Designing a minibinder against a Lactococcus peptidase C39 family protein

The target was a peptidase C39 family protein from Lactococcus, and the sequence used may be only one domain of it. The family is best known for cysteine protease domains that trim leader peptides from bacteriocins. The binder was a 65-residue minibinder. All the structures and binding outcomes on this page came from computer models; nothing here was measured at the bench.

Target sequence: MTRIFSPVLFHQNDSRWANTQVGDSTLAPEGCGPTSITMILNGYGTSVTPPTVARVANHVGTYNKYNPAYPGADGIDGLTLLSTLDYYDLGYKNITTESQLITELKLGKPVIYGMEWLYSYPNISHFVVLFGYQKGYTTIYDPLGKLTGLQSVDKLWKHPSQLPDDHDAGFPLWSVVPK

Starting binder sequence: GPDFSSAEKFKTFFETHKNSGEALPEMLVWYNANVLRMSPEDRAAYDKVADEAFDRLREIEEAAA

The predicted pose of the binder on its target:
């Protein structure tokens, strides 16, 4: 039985949970990882909110502490992201080429992507969800809202996160399906 | 928001807004979010319109470059 993903948008800065404590900060600035996972869970029919997923992430892994060398480093690292997916019985496949990304999107799988903020800030990483593919385009579902919308896969591919923590479980791009 | 509940409405929206760099992404975001839930019959009709809309959007973006 194959589940069909139905994208549902959640924002890390929603007033209902923006001030929830995570690590040494709150969901509004540091919640893109748990909020991306929340979108995937809801898209597969599991009703949760970002605070619940953030608490799971802190239970199974860690939130990054502030590091002045990387002041834009976000909440959870790649290993914690994958451990949180495992907790929810979500399977994942690491994507390491643009061709693989296109193939997974064509198969109807959502993708979590750790990218450079606004395609240009190498010291600020951001997790988003990608879903759908047609003629070189996908749709971004951005936990901050700014990037949400139609975007070229080629443009997205060119701007992965450069932060080491996002890479500690491999290239920061995973398709996600229920186990 | 726009009504995309049938392929005919989707086609009419495209024909009405085919020169709009804002409206075309809106219909295509909806298409990407919904296409996998369509019956094969419905999908064929929406696919034809979506293919034309993607091509037109690319033309608009290239002309603006």

The site on the target combined strands and loops. The strand residues were Phe131, Tyr137, Thr138, Thr139, Tyr141, Gly149 and Leu150. The loops supplied Ile4, Phe5, Ser6 and Pro7, then Gly108, then the run from Gly132 to Gly136, which includes Tyr133, Gln134 and Lys135. The surface was therefore mixed: a greasy patch around Leu150, an aromatic ring at Tyr137, a positive charge at Lys135, and several polar groups and exposed stretches of backbone.

The starting binder met this site with two helices. From helix 2, Leu28 and Val29 covered the target's Leu150, with Val29 also against Thr139 and Gly149. Asn32 lay against Gly132 and hydrogen-bonded to Thr139, while Ala33 sat by Pro7 and Leu36 by Gly108. From helix 3, Asp51 hydrogen-bonded to the target's Gln134, Phe54 spread over Gln134, Lys135, Tyr137 and Leu150, Asp55 formed a salt bridge with Lys135, Arg58 hydrogen-bonded to the backbone of Lys135, and Glu61 hydrogen-bonded to Tyr137.

In each trial, one or more mutations were made in the parent, meaning the best design up to that point. A variant became the new parent only if it was predicted to be better.

Trial 1 combined four mutations: proline 25 to serine in helix 2, and aspartate 47 to glutamate, phenylalanine 54 to valine and arginine 58 to alanine in helix 3. Together they were predicted to be beneficial, and the variant became the parent. Ser25 made fuller contact with the target's Leu150 than the proline had, and Glu47 came within marginal reach of Gln134. Val54 kept Gln134, Lys135 and Tyr137 but gave up Leu150. Ala58 lost the hydrogen bond to the backbone of Lys135, and the binder's Asn32 lost its bond to Thr139. With gains and losses mixed and four changes made at once, the benefit could not be assigned to any one of them.

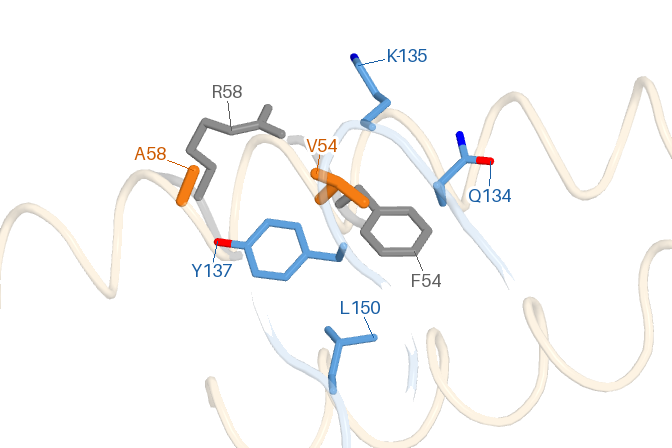
Close-up of phenylalanine 54 to valine and arginine 58 to alanine, with the old side chains in gray, the new ones in orange and the target's Gln134, Lys135, Tyr137 and Leu150 in blue. Here and below, any dashes link polar atoms that lie close in one sampled model; only those that persist from model to model count as bonds in the text.

Trial 2 tested serine 25 to alanine, near the start of helix 2. This mutation was predicted to be deleterious, so the parent was kept. The serine had rested against the target's Leu150, and the alanine made only slight contact there, perhaps because it is the smaller side chain. Asn32 regained its hydrogen bond to Thr139 in this variant, yet that did not rescue the prediction.

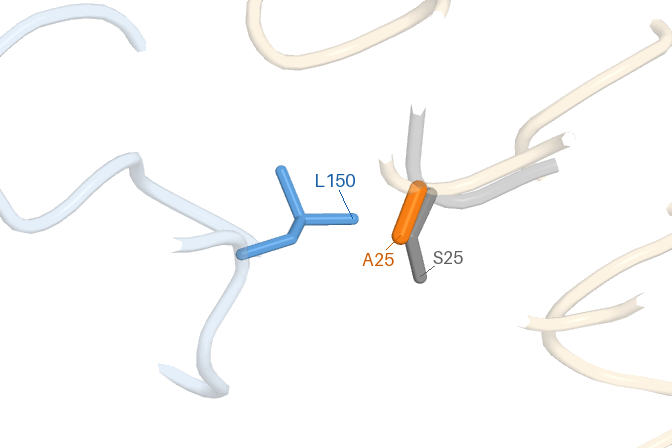
Close-up of serine 25 to alanine beside the target's Leu150.

Trial 3 changed leucine 57 to isoleucine in helix 3, a swap predicted to be strongly deleterious. The parent stood. Leu57 had been lying against the ring of the target's Tyr137, whereas the model could not place the isoleucine variant with any confidence. The two side chains are equally large and equally greasy, so shape may be what mattered, though the contacts alone do not show why.

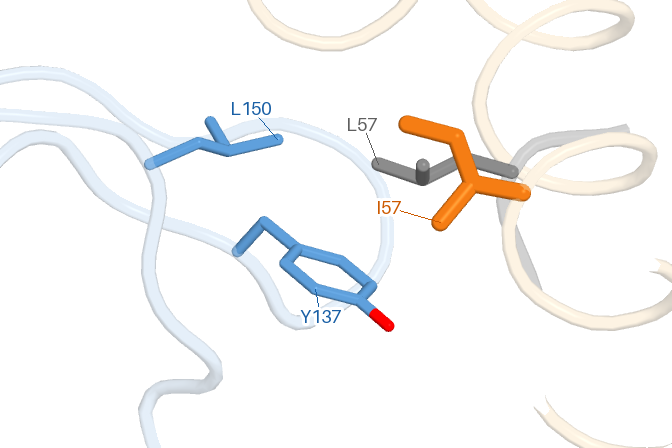
Close-up of leucine 57 to isoleucine, with the target's Tyr137 and Leu150.

In trial 4 the mutation was valine 29 to aspartate, in the middle of helix 2. It was predicted to be strongly deleterious and was dropped. Val29 had touched the target's Thr139, Gly149 and Leu150, and with aspartate no reliable placement remained. A likely reason is that a negative charge was a poor match for the greasy surface at Leu150.

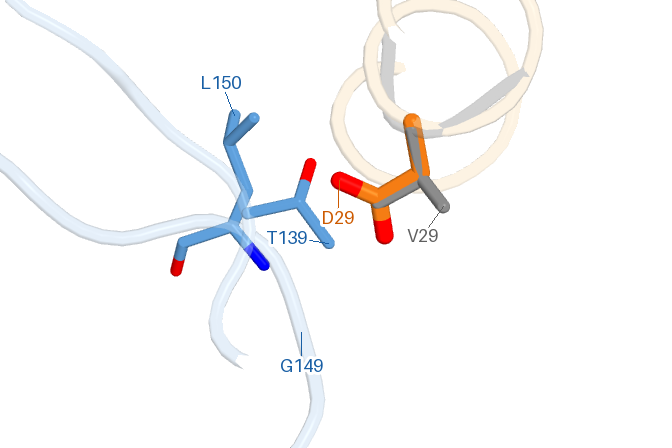
Close-up of valine 29 to aspartate, the variant laid onto the earlier design's pose, with the target's Thr139, Gly149 and Leu150.

Trial 5 took arginine 37, towards the end of helix 2, to glutamate. The prediction was strongly deleterious, and the parent did not change. The arginine had hydrogen-bonded to the target's Ser6, and the glutamate variant had no trustworthy pose from which to read contacts. The mutation reversed the charge at this position, which may explain the loss.

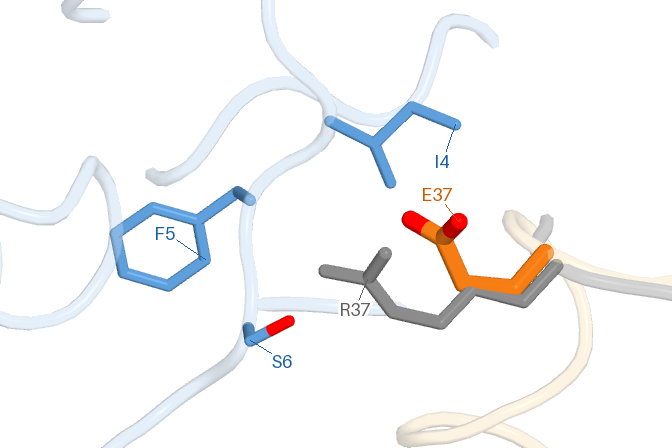
Close-up of arginine 37 to glutamate, the variant laid onto the earlier design's pose, with the target's Ile4, Phe5 and Ser6.

Trial 6 returned to the same residue with arginine 37 to phenylalanine. This too was predicted to be strongly deleterious, leaving the parent in place. Again the bond to the target's Ser6 was at stake, and again the model was unsure where the binder sat. Phenylalanine is large but cannot hydrogen-bond through its side chain, so bulk alone was probably no substitute for arginine.

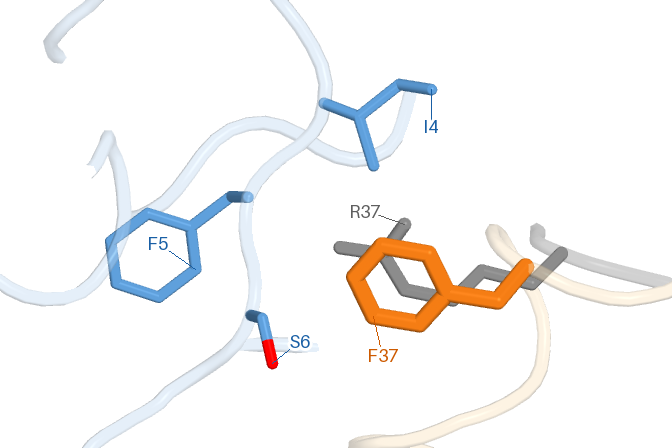
Close-up of arginine 37 to phenylalanine, with the target's Ile4, Phe5 and Ser6.

Trial 7 replaced asparagine 32 with isoleucine at the centre of helix 2. The mutation was predicted to be beneficial and was carried forward into a new parent. Asn32 had been resting on the target's Gly132 and Tyr133 without a hydrogen bond; Ile32 held both and added Gln134. Elsewhere, Leu36 lost its contact with Gly108 and Ala50 lost Gln134, so the gain was not a simple matter of more contacts. Presumably a nonpolar side chain suited this spot better than a polar one with no bonding partner.

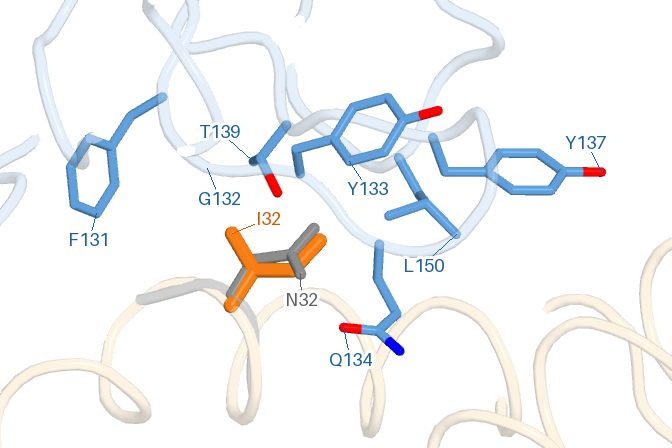
Close-up of asparagine 32 to isoleucine, with the target's Phe131, Gly132, Tyr133, Gln134, Tyr137, Thr139 and Leu150.

Trial 8 converted aspartate 51 to threonine in helix 3. It was predicted to be strongly deleterious, and the parent was retained. Asp51 had hydrogen-bonded to the target's Gln134 and lain against Lys135; the threonine variant gave no dependable placement. Threonine can still hydrogen-bond but carries no charge, so the missing negative charge beside Lys135 may have been the cost.

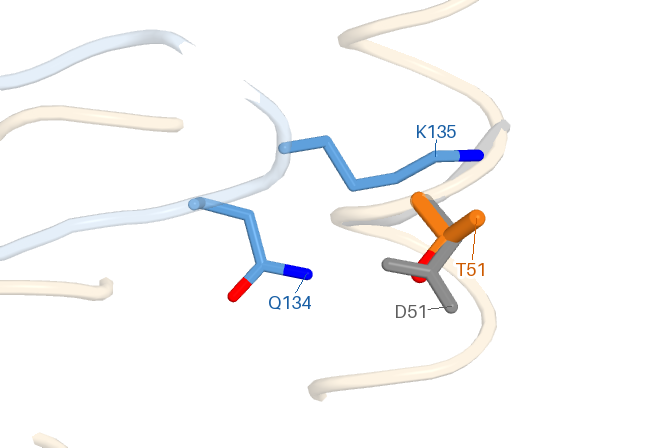
Close-up of aspartate 51 to threonine, the variant laid onto the earlier design's pose, with the target's Gln134 and Lys135.

Trial 9 tried arginine 37 to leucine. The change was predicted to be deleterious, though less severely than glutamate or phenylalanine at this position, and it was not kept. In the parent, Arg37 touched the target's Ile4 and hydrogen-bonded to Ser6. Leu37 preserved the first contact and lost the second, which suggests that the polar interaction was worth more than greasy contact alone.

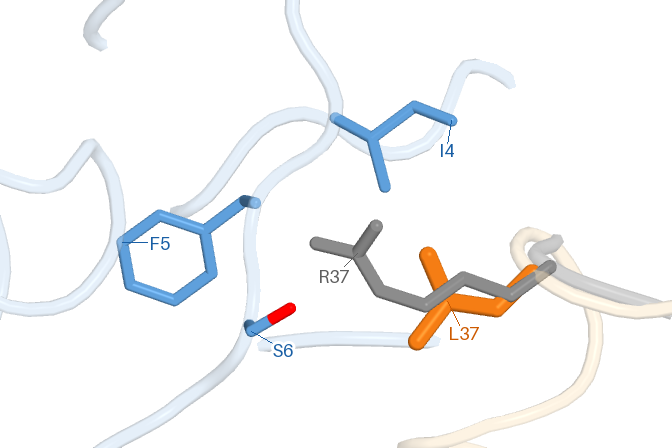
Close-up of arginine 37 to leucine, with the target's Ile4, Phe5 and Ser6.

Trial 10 went back to helix 3 with aspartate 51 to serine. The outcome was predicted to be strongly deleterious, so the parent carried on. The aspartate's bond to Gln134 and its contact with Lys135 were the interactions at risk, and the serine variant could not be placed confidently. Like threonine, serine offers a hydroxyl but no charge, and the result was consistent with the same inference.

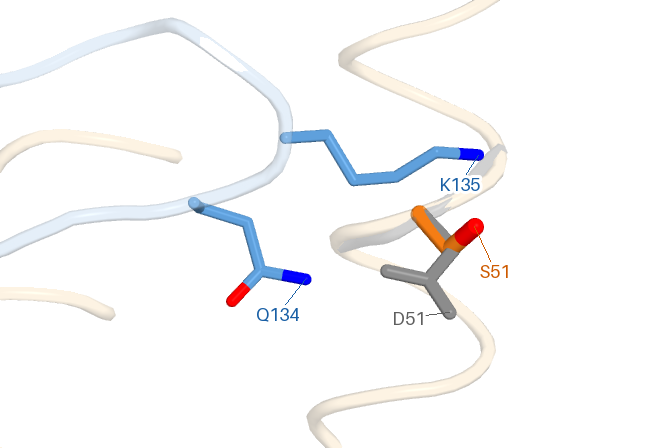
Close-up of aspartate 51 to serine, the variant laid onto the earlier design's pose, with the target's Gln134 and Lys135.

Trial 11 mutated alanine 58 to arginine, restoring the residue the starting design had in helix 3. By itself this was predicted to be beneficial, and the variant became the parent. Ala58 had only skimmed the target's Tyr137, while Arg58 hydrogen-bonded to the backbone of Lys135. That recovered bond was the likeliest source of the gain. It also suggested that losing the arginine was not what had helped in trial 1.

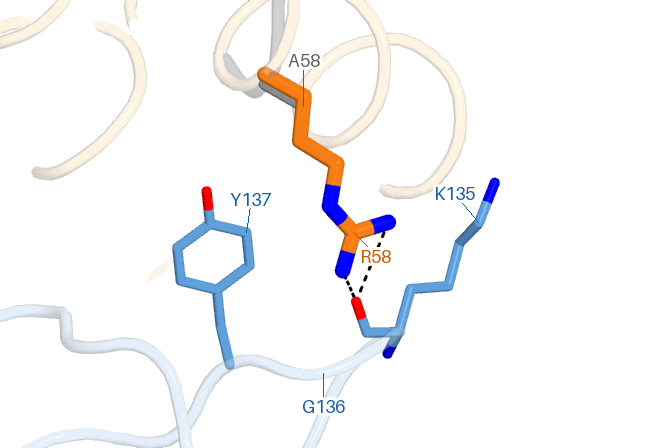
Close-up of alanine 58 to arginine, with the target's Lys135, Gly136 and Tyr137.

Trial 12 likewise restored a starting residue, with valine 54 to phenylalanine. It was predicted to be neutral, and the parent stayed as it was. Val54 had covered the target's Lys135 and Tyr137; the larger Phe54 reached Gln134 and Leu150 as well. In the same model, however, Asp51 lost both its hydrogen bond to Gln134 and its contact with Lys135. The extra aromatic surface may simply have been offset by that loss.

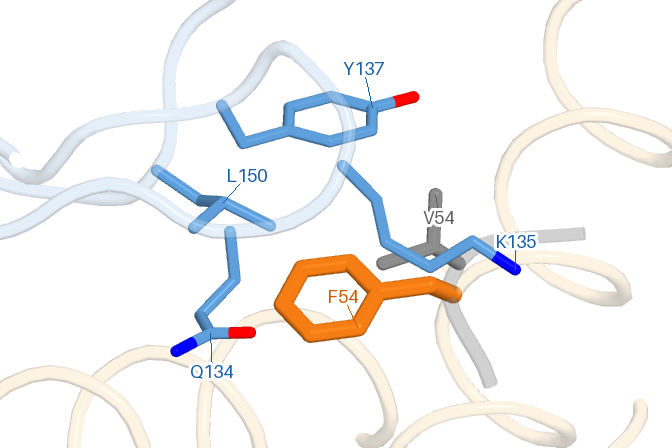
Close-up of valine 54 to phenylalanine, with the target's Gln134, Lys135, Tyr137 and Leu150.

Trial 13 put arginine in place of alanine 33 in helix 2. This was predicted to be strongly deleterious, and the mutation was discarded. The alanine had made only light contact with the target's Pro7, Phe131 and Tyr141. The arginine lay against Pro7 and hydrogen-bonded to its backbone, so on paper the interface had gained. The contacts do not explain the outcome; the likeliest guess is that so large a side chain was hard to fit here.

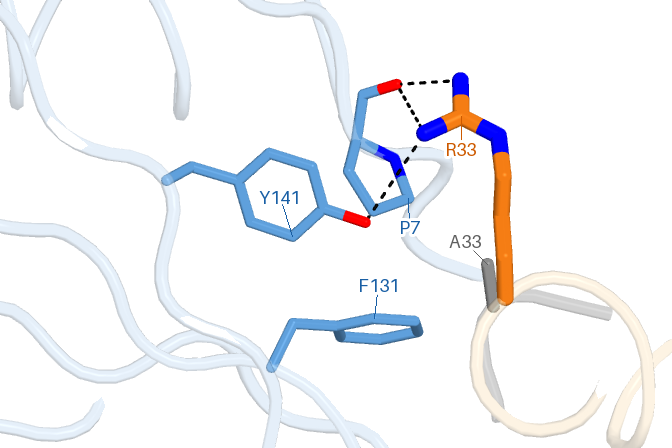
Close-up of alanine 33 to arginine, with the target's Pro7, Phe131 and Tyr141.

Trial 14 exchanged leucine 36 for isoleucine, also in helix 2. The prediction was deleterious, and the parent was unchanged. Leu36 had only brushed the target's Ile4 and Gly108, whereas Ile36 settled more firmly against Ile4 and no longer reached Gly108. Those contacts do not clearly account for the result.

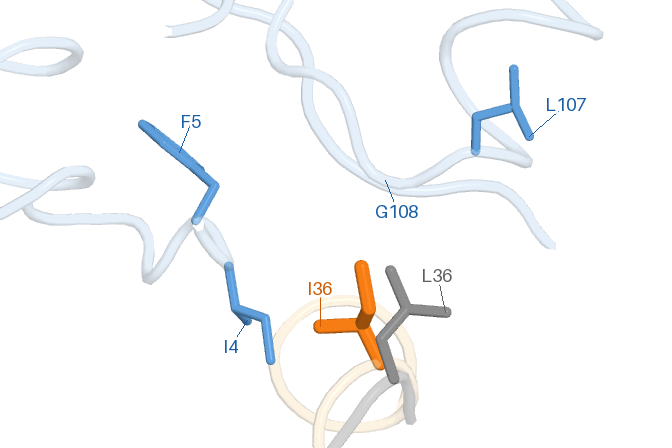
Close-up of leucine 36 to isoleucine, with the target's Ile4, Phe5, Leu107 and Gly108.

Trial 15 joined four mutations: alanine 7 to glycine in helix 1, and valine 29 to leucine, isoleucine 32 to phenylalanine and arginine 37 to lysine in helix 2. As a set they were predicted to be strongly deleterious, and none was kept. Ala7 had no lasting contact with the target. The other three did: Val29 with Thr139, Gly149 and Leu150; Ile32 with Gly132, Tyr133, Gln134 and Thr138; and Arg37 with Ile4, Phe5 and Ser6. No confident placement survived, so the trial could not show which change did the damage.

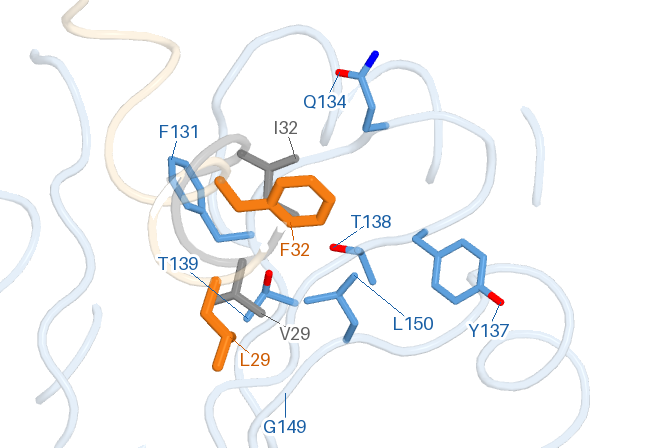
Close-up of isoleucine 32 to phenylalanine and valine 29 to leucine, with the target's Phe131, Gln134, Tyr137, Thr138, Thr139, Gly149 and Leu150.

Trial 16 changed isoleucine 32 to leucine and nothing else. It was predicted to be beneficial, and Leu32 entered the parent. Both side chains touched the target's Gly132, Tyr133, Gln134 and Thr138, so the direct contacts were the same. The differences appeared around them: Leu36 regained Gly108, Val54 reached Gln134, and Glu61 lay against Tyr137. Since size and greasiness were equal, the shape of leucine may have let its neighbours sit better.

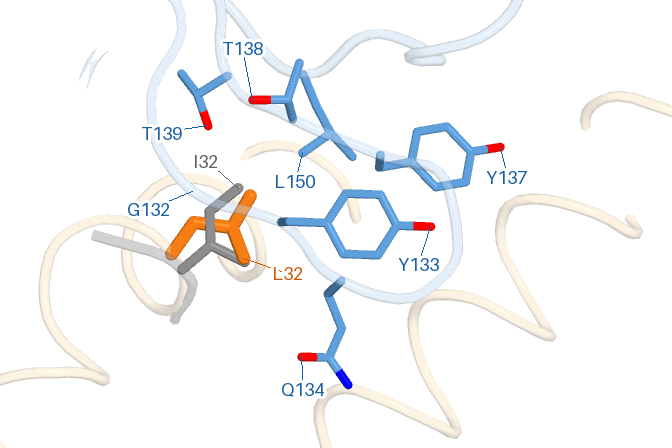
Close-up of isoleucine 32 to leucine, with the target's Gly132, Tyr133, Gln134, Tyr137, Thr138, Thr139 and Leu150.

Trial 17 grouped arginine 37 to lysine in helix 2 with glutamate 47 to aspartate, leucine 57 to alanine and glutamate 61 to alanine in helix 3. The combination was predicted to be strongly deleterious, and the parent remained. In that parent, Arg37 hydrogen-bonded to the backbone of the target's Ile4, Leu57 covered Tyr137, Glu61 both touched and hydrogen-bonded to Tyr137, and Glu47 was only marginally close to Gln134. The variant had no reliable pose. Removing two side chains from around Tyr137 may have contributed, but the effects were not separated.

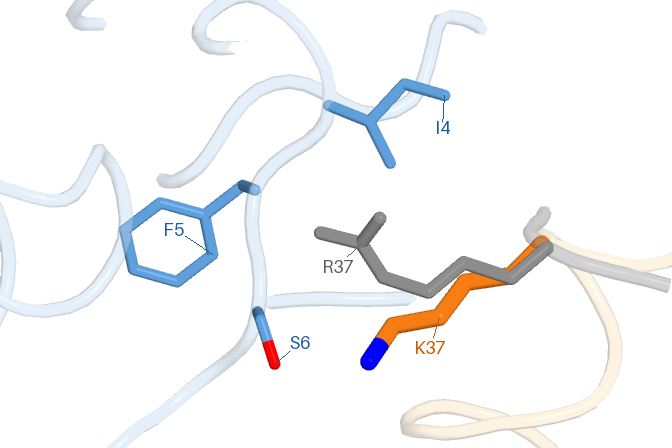
Close-up of arginine 37 to lysine, the variant laid onto the earlier design's pose, with the target's Ile4, Phe5 and Ser6.

Trial 18 brought together leucine 32 to valine and arginine 37 to phenylalanine in helix 2, and aspartate 51 to threonine and arginine 58 to glutamine in helix 3. The group was predicted to be strongly deleterious and was rejected. It put at risk Leu32's contacts with Gly132, Tyr133, Gln134 and Thr138, Arg37's bond to the backbone of Ile4, Asp51's bond to Gln134 and Arg58's bond to the backbone of Lys135. The changes at 37 and 51 had each been predicted to be strongly deleterious alone in earlier parents, which could be enough to explain the result. What valine 32 or glutamine 58 would do alone was left open.

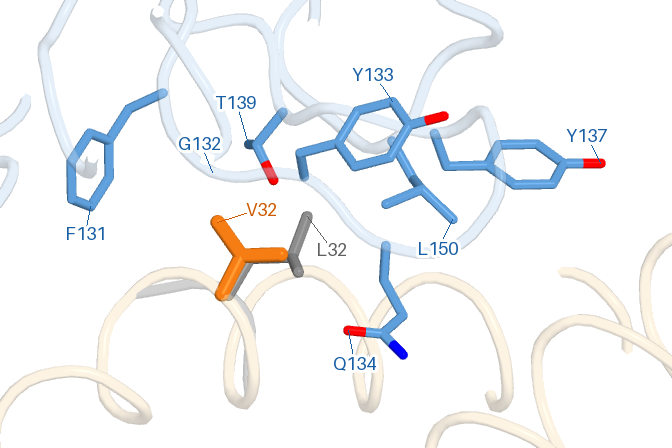
Close-up of leucine 32 to valine, the variant laid onto the earlier design's pose, with the target's Phe131, Gly132, Tyr133, Gln134, Tyr137, Thr139 and Leu150.

The best design overall was the parent left by trial 16. It differed from the starting binder by serine 25, leucine 32, glutamate 47 and valine 54, and was predicted to be far better than that start, with a confidently modelled interface.

Final binder sequence: GPDFSSAEKFKTFFETHKNSGEALSEMLVWYLANVLRMSPEDRAAYEKVADEAVDRLREIEEAAA

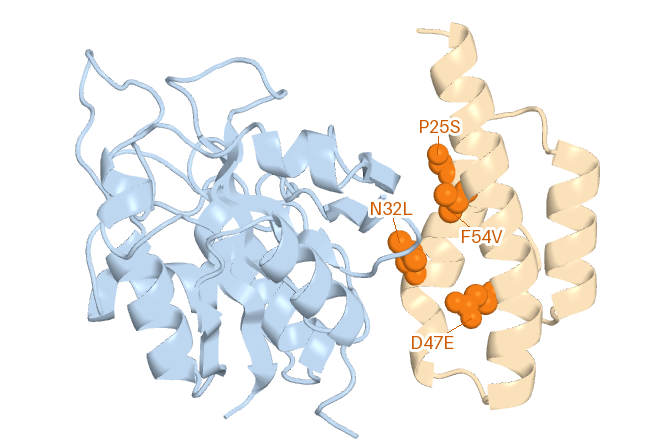
The whole final complex, with the target in pale blue, the binder in pale orange and the side chains that differ from the start shown as orange spheres.

Taken together, the predictions favoured a binder that lays two helices across this target and matches each to a different chemistry. On helix 2, the centre wanted greasy side chains: leucine at 32 was favoured over isoleucine, and isoleucine over asparagine, against the target's Gly132 to Gln134 and Thr138. Valine suited position 29 near Leu150, where aspartate was strongly disfavoured. Leucine was preferred to isoleucine at 36, and serine to alanine at 25. Position 33, beside Pro7, was better with small alanine than with arginine, even though the arginine made a new hydrogen bond. At 37, arginine was favoured over glutamate, phenylalanine and leucine, in keeping with a need for polar contact with the Ile4 to Ser6 loop; lysine was tried only in groups, so its own effect is unknown.

On helix 3, the predictions favoured aspartate at 51, near Gln134 and Lys135, over the uncharged threonine and serine. Some doubt remains, because trial 12 lost that residue's contacts at no predicted cost. Arginine at 58 was preferred to alanine and bonded to the backbone of Lys135. Leucine at 57 was strongly preferred to isoleucine against Tyr137, while valine and phenylalanine were about equal at 54. Asp55, in its salt bridge with Lys135, and Leu28, against Leu150, were never varied, and Glu61 was changed only within a group, so their importance is inferred from contacts alone.

The things to avoid, on these predictions, are a negative charge facing Leu150, the loss of arginine near the Ile4 to Ser6 loop, the loss of aspartate near Lys135, and a bulky side chain beside Pro7. A broader caution is that added contacts did not guarantee a better prediction, and that near-identical greasy side chains were not interchangeable.